Designing a minibinder for a class III aminotransferase

How can a small protein hold on to a surface that mixes greasy side chains, exposed backbone and charge? Nonpolar groups need covering, backbone groups need hydrogen-bond partners to replace the water they lose, and charges need tolerable neighbors. That is the problem posed by this site on an aminotransferase class III-fold pyridoxal phosphate-dependent enzyme from Candidatus Methylacidithermus pantelleriae.

The target sequence, possibly one domain of the enzyme: MPEKGRLLLERLVGLASRFSILRAPRGLGLLAGVDVVDNNGRADPQKAIQIAKRLLERGLVLVPSGVKGSSLSFCPPLTIRRKELQWALEELERVLGSMA

The starting binder, 79 residues long: SKLIRPNLMGDDDDHIAFIMISDADNPEEDMKQFIKAAKEEKKEIKKDKSLSKKKRKKRLKTIRNLIRNAKKLYKAVKQ

Folding the sequences together gives this model.
């Protein structure tokens, strides 16, 4: 459990450092999240929807979260395989790259 | 496909994640299944006698918000 949670958070922190549309990576165990923002650092729910749509087209169903609908939150089951978690993060990275 | 029960990040946070892995063959059907699962979770929250009144109200607000966001995504998928 701690290893998968650390992997998840470390990857989100890495993605947020590389992609300026992501801010505030955070997590506790397998509960993790990141905010989607515009060029001014303000919540961008339209961008979050576009990310979610592209992920959906790649087989990852992830609905934007938060009151504004501008966060991406990960809450995989405790039994998630490391390979599945890594795949999900790779798909997110690919989608973010395609939008850069 | 794997469904995850909605969870809150930390105590009383607004965040619930509801994640599913699919074959990507039918995004519209995937969203229908997600919304159905979220509505079932809403029913379970309403019936859960172990929750305090305050916790139930908070979780209902969060799951309703998730359903609203899921419907927005569903609409975006349908065009």
């Amino acid at each position: 459990m701690p290893e998968k949670g650390r992997l998840l958070l470390e990857r989100l922190v890495g993605l947020a450092s590389r992609f300026s549309i992501l801010r505030a990576p955070r997590g506790l165990g397998l509960l993790a999240g990141v905010d989607v923002v515009d060029n001014n650092g303000r919540a961008d729910p339209q961008k979050a929807i576009q990310i979610a749509k592209r992920l959906l087209e790649r087989g990852l169903v992830l609905v934007p979260s938060g009151v504004k609908g501008s966060s991406l939150s990960f809450c995989p089951p405790l039994t998630i395989r490391r390979k599945e978690l890594q795949w999900a993060l790779e798909e997110l990275e690919r989608v973010l790259g395609s939008m850069a | 496909s794997k469904l995850i029960r909605p969870n809150l990040m930390g105590d009383d946070d607004d965040h619930i994640a509801f994640i599913m892995i699919s074959d990507a063959d039918n995004p519209e059907e995937d969203m229908k299944q997600f919304i159905k699962a979220a509505k079932e979770e809403k029913k379970e929250i309403k019936k859960d006698k172990s929750l305090s009144k305050k916790k139930r109200k908070k979780r209902l607000k969060t799951i309703r918000n998730l359903i609203r966001n899921a419907k927005k995504l569903y609409k975006a998928v349908k065009q």

Every structure here is modeled, and every verdict on binding is a prediction drawn from those models rather than a measurement.

At the start, a binder loop runs along the target's Gly59 to Val61 and Ser73 to Cys75, while two binder helices cover the target's Ala52, Lys53, Leu56, Val61 and Val63. Each step makes one or two mutations in the reference, meaning the best design so far, and compares the result with it.

Step 1. Q: Phe34, in the binder's first helix, rests on the target's Val61 and Val63. With tryptophan in place of Phe34, is predicted binding preserved? A: Preserved and improved, so this variant becomes the reference. Trp34 lies on the same valines, and its broader ring probably covers them more fully. The binder's Leu66 shifts from the target's Val63 to Ser65, and the gain comes despite lost hydrogen bonds to the backbone of the target's Gly66 and Val67.

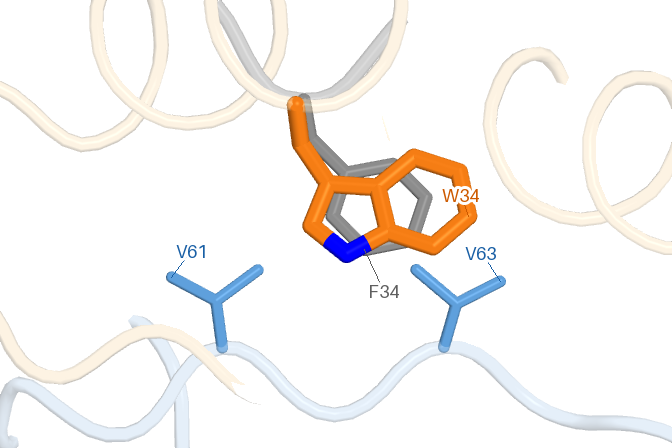
Tryptophan in place of Phe34 beside the target's Val61 and Val63, with the old side chain gray, the new one orange and target residues blue. Only one of the repeated predictions is pictured each time, with dashes for its possible hydrogen bonds; only those that persist from model to model count as bonds in the text.

Step 2. Q: The binder's Pro6, in a loop, has no lasting contact with the target, while Ala70, in its second helix, sits against the target's Val63. Do glutamine in place of Pro6 and arginine in place of Ala70 undermine the reference's predicted binding? A: Yes, severely. The model finds no reliable way to seat the binder. A long, charged arginine may not fit where a methyl group meets valine, but the two mutations cannot be judged separately.

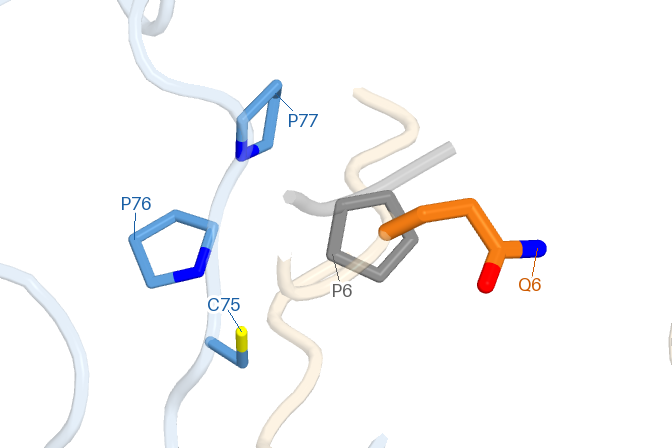
Glutamine in place of Pro6, laid onto the earlier design's pose, near the target's Cys75, Pro76 and Pro77.

Step 3. Q: Pro27, in the binder's first helix, touches the target's Leu56, and Leu73, in its second, lies against the target's Ala52 and Lys53. Do valine in place of Pro27 and phenylalanine in place of Leu73 improve predicted binding? A: No, they bring a large regression, with no trustworthy bound arrangement. Both newcomers are nonpolar, so shape is the likelier trouble, though either could be responsible.

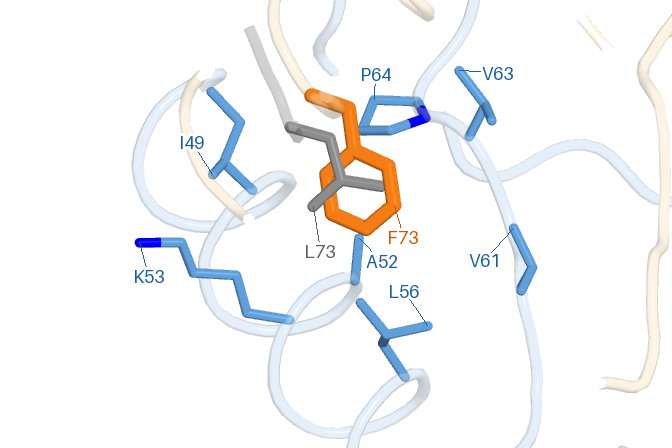
Phenylalanine in place of Leu73, with the target's Ile49, Ala52, Lys53, Leu56 and Val63 among the residues drawn.

Step 4. Q: In the binder's loop, Met20 touches the target's Val61 and shares a backbone hydrogen bond with it, while Ala24 touches the target's Arg58. Would isoleucine in place of Met20 and phenylalanine in place of Ala24 make the binder bind any differently? A: Yes, more weakly, by prediction. Ile20 loses the hydrogen bond and meets the target's Ile80 and Trp87 instead, and Phe24 finds no regular partner. The binder's Ile19 also leaves the target's Cys75 and Pro76. The loop seems to slip out of alignment, through either mutation or both.

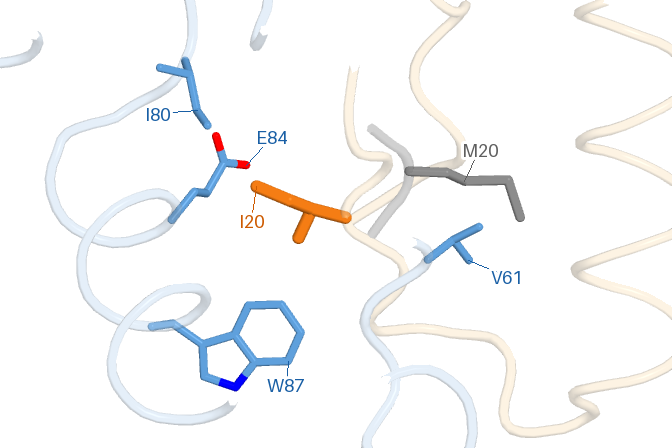
Isoleucine in place of Met20, with the target's Val61, Ile80, Glu84 and Trp87.

Step 5. Q: The binder's Ala24 still rests on the target's Arg58. With proline in place of Ala24, does the binder retain less predicted affinity than the reference? A: Yes, it retains less. Pro24 touches the target's Gly59 instead of Arg58. Proline restricts the backbone, and phenylalanine also gives up the Arg58 contact, so this spot may suit a small residue that leaves the loop free to settle.

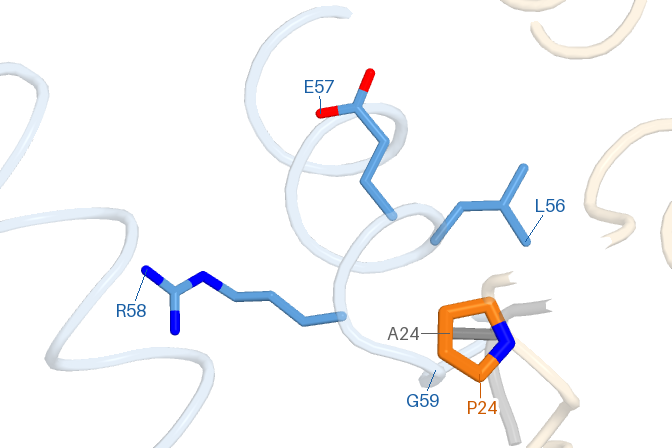
Proline in place of Ala24, beside the target's Leu56, Glu57, Arg58 and Gly59.

Step 6. Q: The binder's Met20 and Ser22 form backbone hydrogen bonds with the target's Val61 and Gly59, respectively. With glutamine in place of Met20 and glycine in place of Ser22, is predicted binding preserved? A: Preserved and improved, and the reference now carries both. The two hydrogen bonds survive. The binder's Asp30 gains contact with the target's Val61, and its Leu73 with Ile49, though a few other contacts lapse. Glutamine keeps methionine's unbranched reach and glycine may let the loop relax, but neither can claim the gain alone.

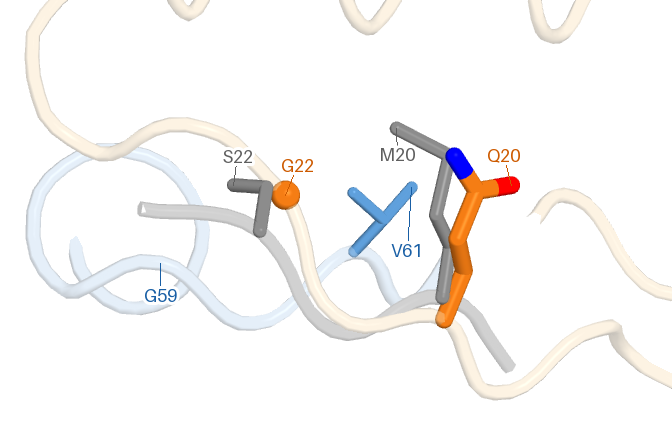
Glutamine in place of Met20 and glycine in place of Ser22, with the target's Gly59 and Val61.

Step 7. Q: Ala76, in the binder's second helix, only grazes the target's Ile49 and Lys53. Does glycine in place of Ala76 undermine what the reference does well in the model? A: Yes, badly. Gly76 still brushes Lys53, and the binder's Leu73 loses the target's Ile49, while a few contacts appear elsewhere. These shifts hardly explain so large a drop. Glycine favors helices much less than alanine does, so it may loosen the helix that presents Leu73.

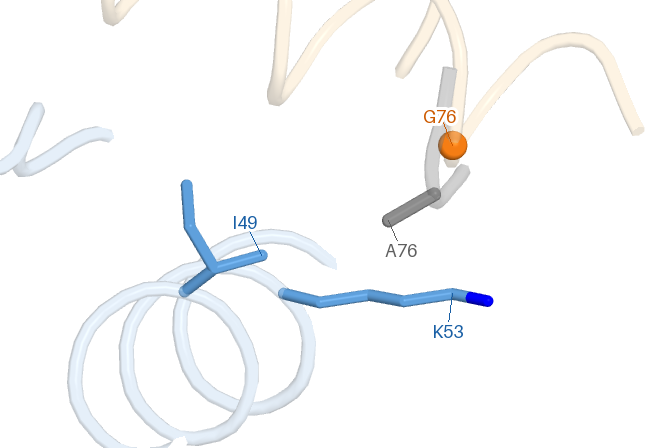
Glycine in place of Ala76, near the target's Ile49 and Lys53.

Step 8. Q: In the binder's loop, Asp14 has no consistent partner and Ile19 lies on the target's Phe74 and Pro76. Do serine in place of Asp14 and leucine in place of Ile19 represent an improvement? A: No; predicted binding is neither better nor worse, and the reference stands. Ser14 forms a hydrogen bond with the target's Ser73, and Leu19 adds the target's Leu60 and Leu62 to its neighbors. Extra contacts need not bring a net gain.

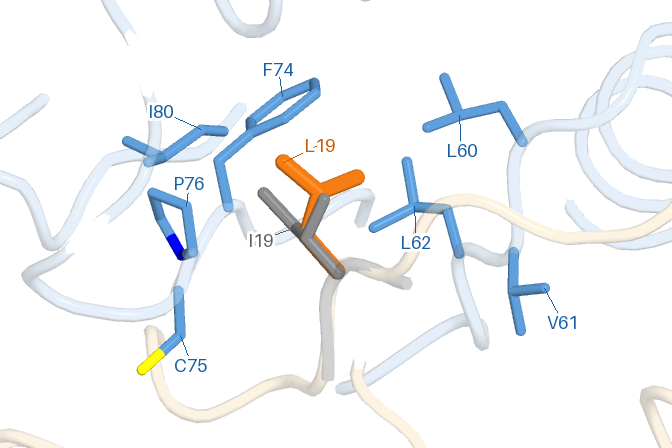
Leucine in place of Ile19, among the target's Leu60, Leu62, Phe74 and Pro76.

Step 9. Q: The binder's Leu73 now nestles against the target's Ile49, Ala52 and Lys53. Would tyrosine in place of Leu73 leave the binder binding any differently? A: Yes, far more weakly, the model predicts, and no dependable placement emerges. A rigid ring with a hydroxyl is probably too bulky for this space against the target's helix. That also makes phenylalanine a plausible culprit in step 3.

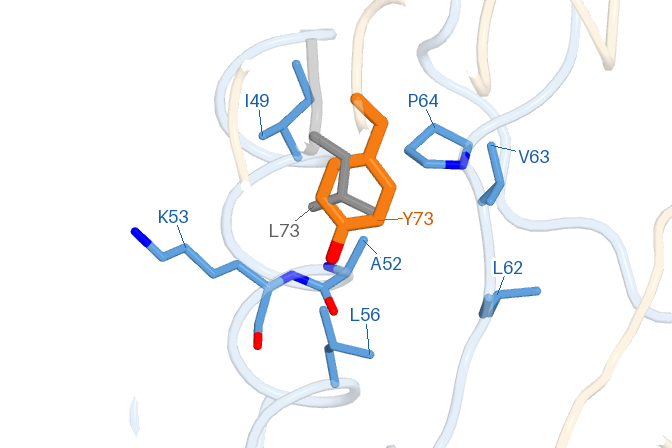
Tyrosine in place of Leu73, with target residues including Ile49, Ala52, Lys53 and Leu56.

Step 10. Q: Starting again from leucine against the target's Ile49, Ala52 and Lys53, does a binder with lysine in place of Leu73 retain less predicted affinity? A: Yes, far less, and its position on the target is uncertain. Lysine is flexible, but it would bring a positive charge into a largely nonpolar spot beside the target's Lys53. Together with the aromatic variants, this suggests that the position needs both leucine's compact shape and its greasiness.

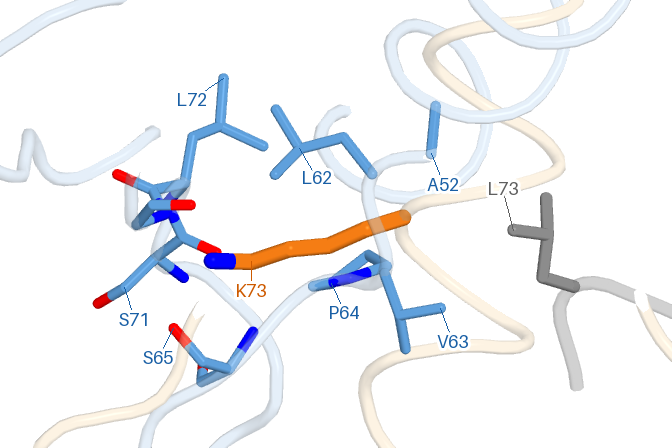
Lysine in place of Leu73, laid onto the earlier design's pose, with target residues including Ala52, Leu62, Val63 and Pro64.

Step 11. Q: Ile19, in the binder's loop, rests on the target's Phe74 and Pro76. With threonine in place of Ile19, is predicted binding preserved? A: Yes, essentially preserved, and the reference keeps isoleucine. Thr19 moves to the target's Cys75, touching it and hydrogen bonding to its backbone. Polar bonds apparently make up for the lost nonpolar contact, and isoleucine, leucine and threonine all seem workable here.

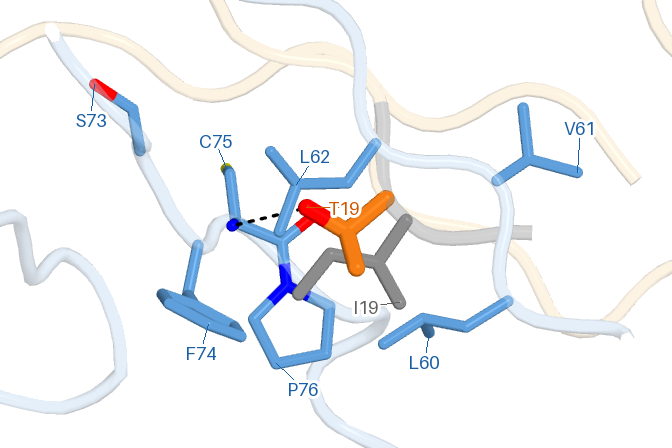
Threonine in place of Ile19, with target residues including Phe74, Cys75 and Pro76.

Step 12. Q: The binder's Gln20 touches the target's Val61 and pairs with its backbone. Does glutamate in place of Gln20 undermine the reference's modeled binding? A: No, it keeps pace, though it is not carried forward. Glu20 keeps both interactions. The two side chains have nearly the same shape, and the charged tip can probably stay in water while the backbone does the bonding.

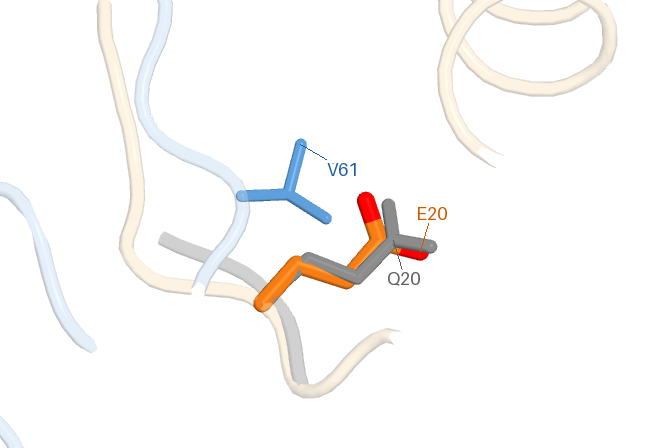
Glutamate in place of Gln20, beside the target's Val61.

Step 13. Q: In the binder's loop, Phe18 skims the target's Val61, Leu62 and Val63, and Ile21 lies on the target's Trp87. Do threonine in place of Phe18 and arginine in place of Ile21 improve predicted binding? A: Yes, an improvement, and both enter the reference. Thr18 makes only light contact, and Arg21 stays on Trp87. The binder's Ile16 now touches the target's Cys75, and its Ala17 pairs with that residue's backbone. Shedding an underused ring may let the loop settle, and arginine is well suited to lying on tryptophan, but their shares are unknown.

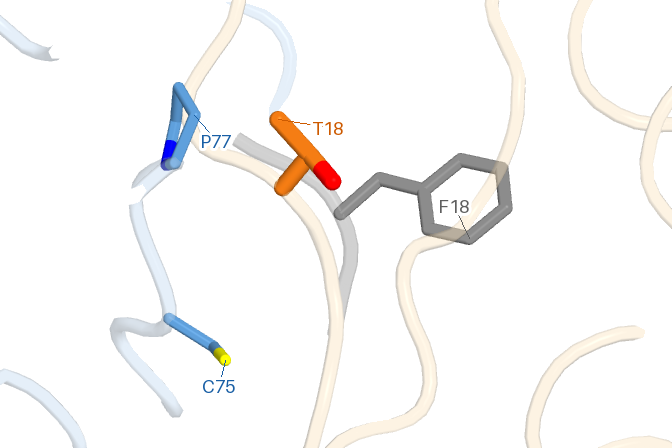
Threonine in place of Phe18, near the target's Cys75 and Pro77.

Step 14. Q: The binder's Asn7, in a loop, brushes the target's Cys75. Its Asn69, in the second helix, touches the target's Pro64 and hydrogen bonds to the backbone of Pro64 and Gly66. Would serine in place of Asn7 and threonine in place of Asn69 change binding? A: No, essentially no change is predicted, and neither is kept. Ser7 grazes the target's Leu31, while Thr69 gives up the hydrogen bonds and leans on the target's Val63 and Pro64. Nonpolar contact may compensate for them.

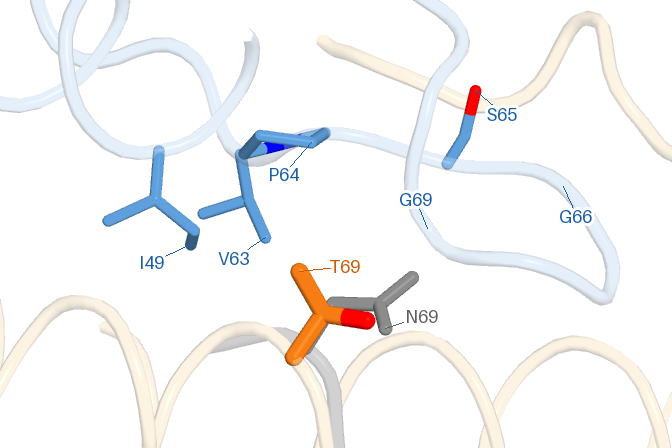
Threonine in place of Asn69, with target residues including Val63, Pro64 and Gly66.

Step 15. Q: The binder's Gln20 pairs with the backbone of the target's Val61, and Asp30, in the binder's first helix, touches that same valine. With glutamate in place of Gln20 and histidine in place of Asp30, is less predicted affinity retained? A: Yes, less. Glu20 touches Val61 without the hydrogen bond, His30 has no stable contact, and the binder's Leu73 loses the target's Ile49 and Leu56. Glutamate alone is tolerated in step 12, so suspicion falls on histidine or the combination, although the reference has since changed.

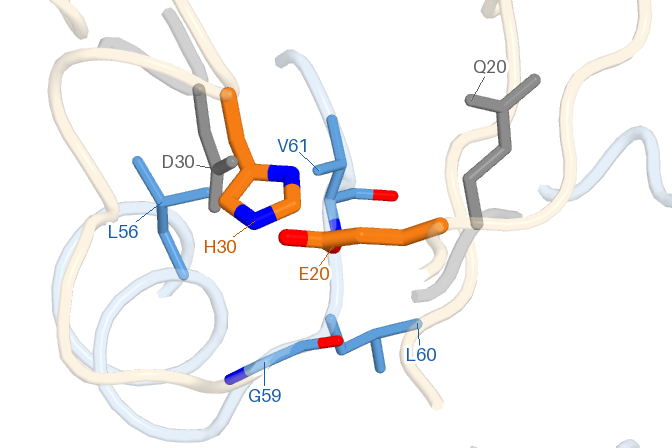
Glutamate in place of Gln20 and histidine in place of Asp30, with the target's Leu56, Gly59, Leu60 and Val61.

Step 16. Q: The binder's loop residue Asp14 now lightly touches the target's Ser65, Gly66 and Val67. With glutamate in place of Asp14, is predicted binding preserved? A: Yes, essentially, and the reference is unchanged. Glu14 just reaches the target's Leu31. The charge is the same, and this peripheral position probably contributes little either way.

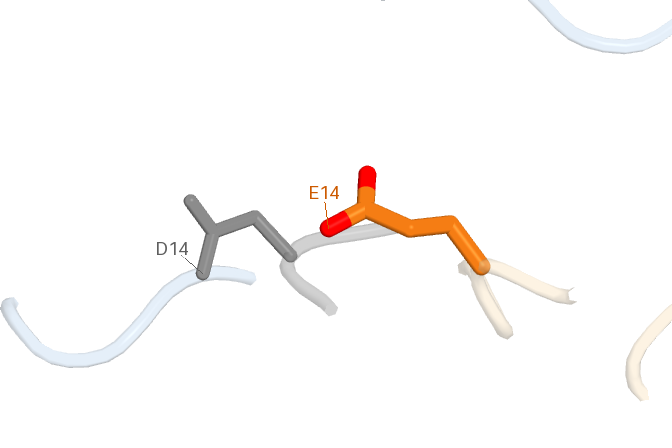
Glutamate in place of Asp14, with the old binder laid onto the new pose and no target residue close enough to draw.

Step 17. Q: The binder's His15, in the loop, grazes the target's Arg26 and Ser73, and its Asn65, in the second helix, grazes the target's Gly66 and Val67. Do glycine in place of His15 and histidine in place of Asn65 undermine predicted binding? A: No, the variant keeps pace without displacing the reference. Gly15 drops out of contact, His65 settles on Val67, and the binder's Ile16 leaves the target's Cys75. Small gains and losses at the rim may cancel.

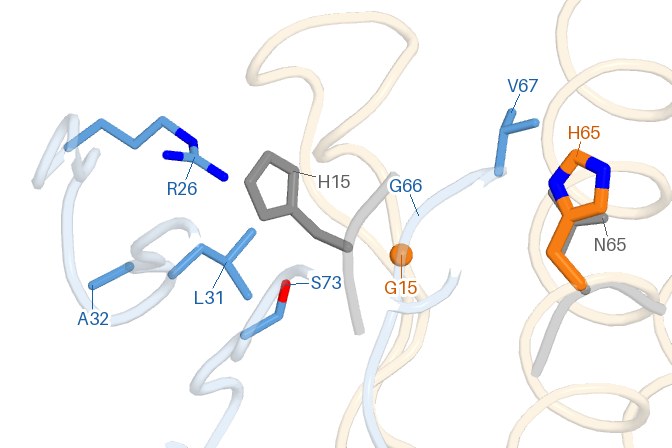
Glycine in place of His15 and histidine in place of Asn65, with target residues including Arg26, Gly66, Val67 and Ser73.

Step 18. Q: Pro27, in the binder's first helix, rests on the target's Leu56. Does glutamate in place of Pro27 represent an improvement in predicted binding? A: No, a regression. Glu27 still touches Leu56, but it also comes up against the target's Glu57. Repulsion between the two negative charges is the likely cost, perhaps along with the loss of proline's rigidity.

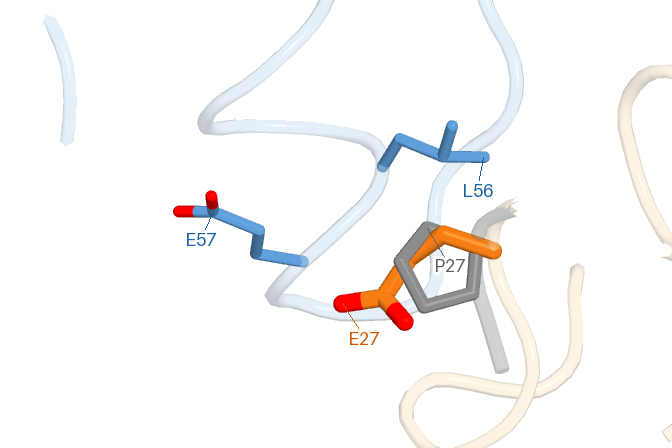
Glutamate in place of Pro27, beside the target's Leu56 and Glu57.

Step 19. Q: Val77, in the binder's second helix, makes only slight contact with the target's Lys53 and Leu56. Would lysine in place of Val77 leave the binder binding any differently? A: Yes, it is predicted to bind far more weakly. Lys77 has the same faint contacts, but the binder's Leu73 loses the target's Leu56, and its Ile16 and Ala17 let go of Cys75. A positive charge near Lys53, or poorer packing within the binder, may shift the whole interface; the local contacts do not settle the cause.

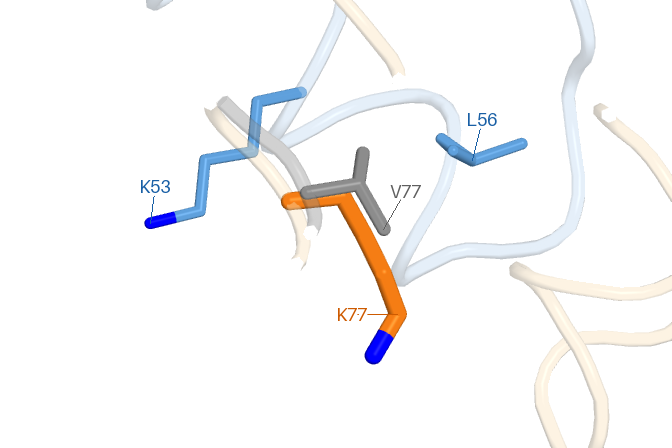
Lysine in place of Val77, near the target's Lys53 and Leu56.

The best design overall is the reference from step 13. It carries threonine in place of Phe18, glutamine in place of Met20, arginine in place of Ile21, glycine in place of Ser22 and tryptophan in place of Phe34. It is predicted to bind far better than the starting design, and its interface is modeled with confidence.

Its sequence: SKLIRPNLMGDDDDHIATIQRGDADNPEEDMKQWIKAAKEEKKEIKKDKSLSKKKRKKRLKTIRNLIRNAKKLYKAVKQ

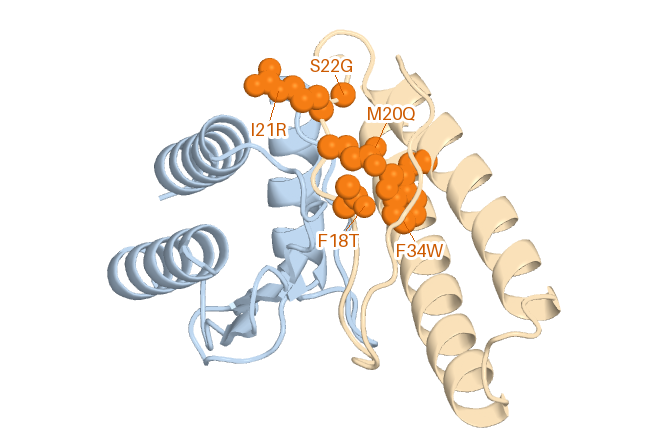
The whole final complex, with the target pale blue, the binder pale orange and the side chains that differ from the start as orange spheres.

What does this target want from a binder? The predictions favor a loop that pairs backbone to backbone with the target's Cys75, Val61 and Gly59, through binder positions 17, 20 and 22. Glutamine or glutamate serves at 20, and isoleucine, leucine or threonine at 19. Glycine at 22, threonine at 18 and arginine at 21, over the target's Trp87, belong to the best combination, though none is tested alone. Alanine suits 24, beside the target's Arg58.

On the binder's helices, the predictions favor a broad aromatic at 34 over the target's Val61 and Val63, and leucine at 73 against the target's Ile49, Ala52, Lys53 and Leu56. They support keeping the binder's Pro27, Ala76 and Val77 and, less certainly, Asp30 and Ala70. Rim positions 14, 15 and 65 look tolerant. The changes to avoid are aromatic rings at 73, lysine at 73 or 77 near the target's Lys53, a negative charge at 27 beside the target's Glu57, glycine at 76 and proline at 24.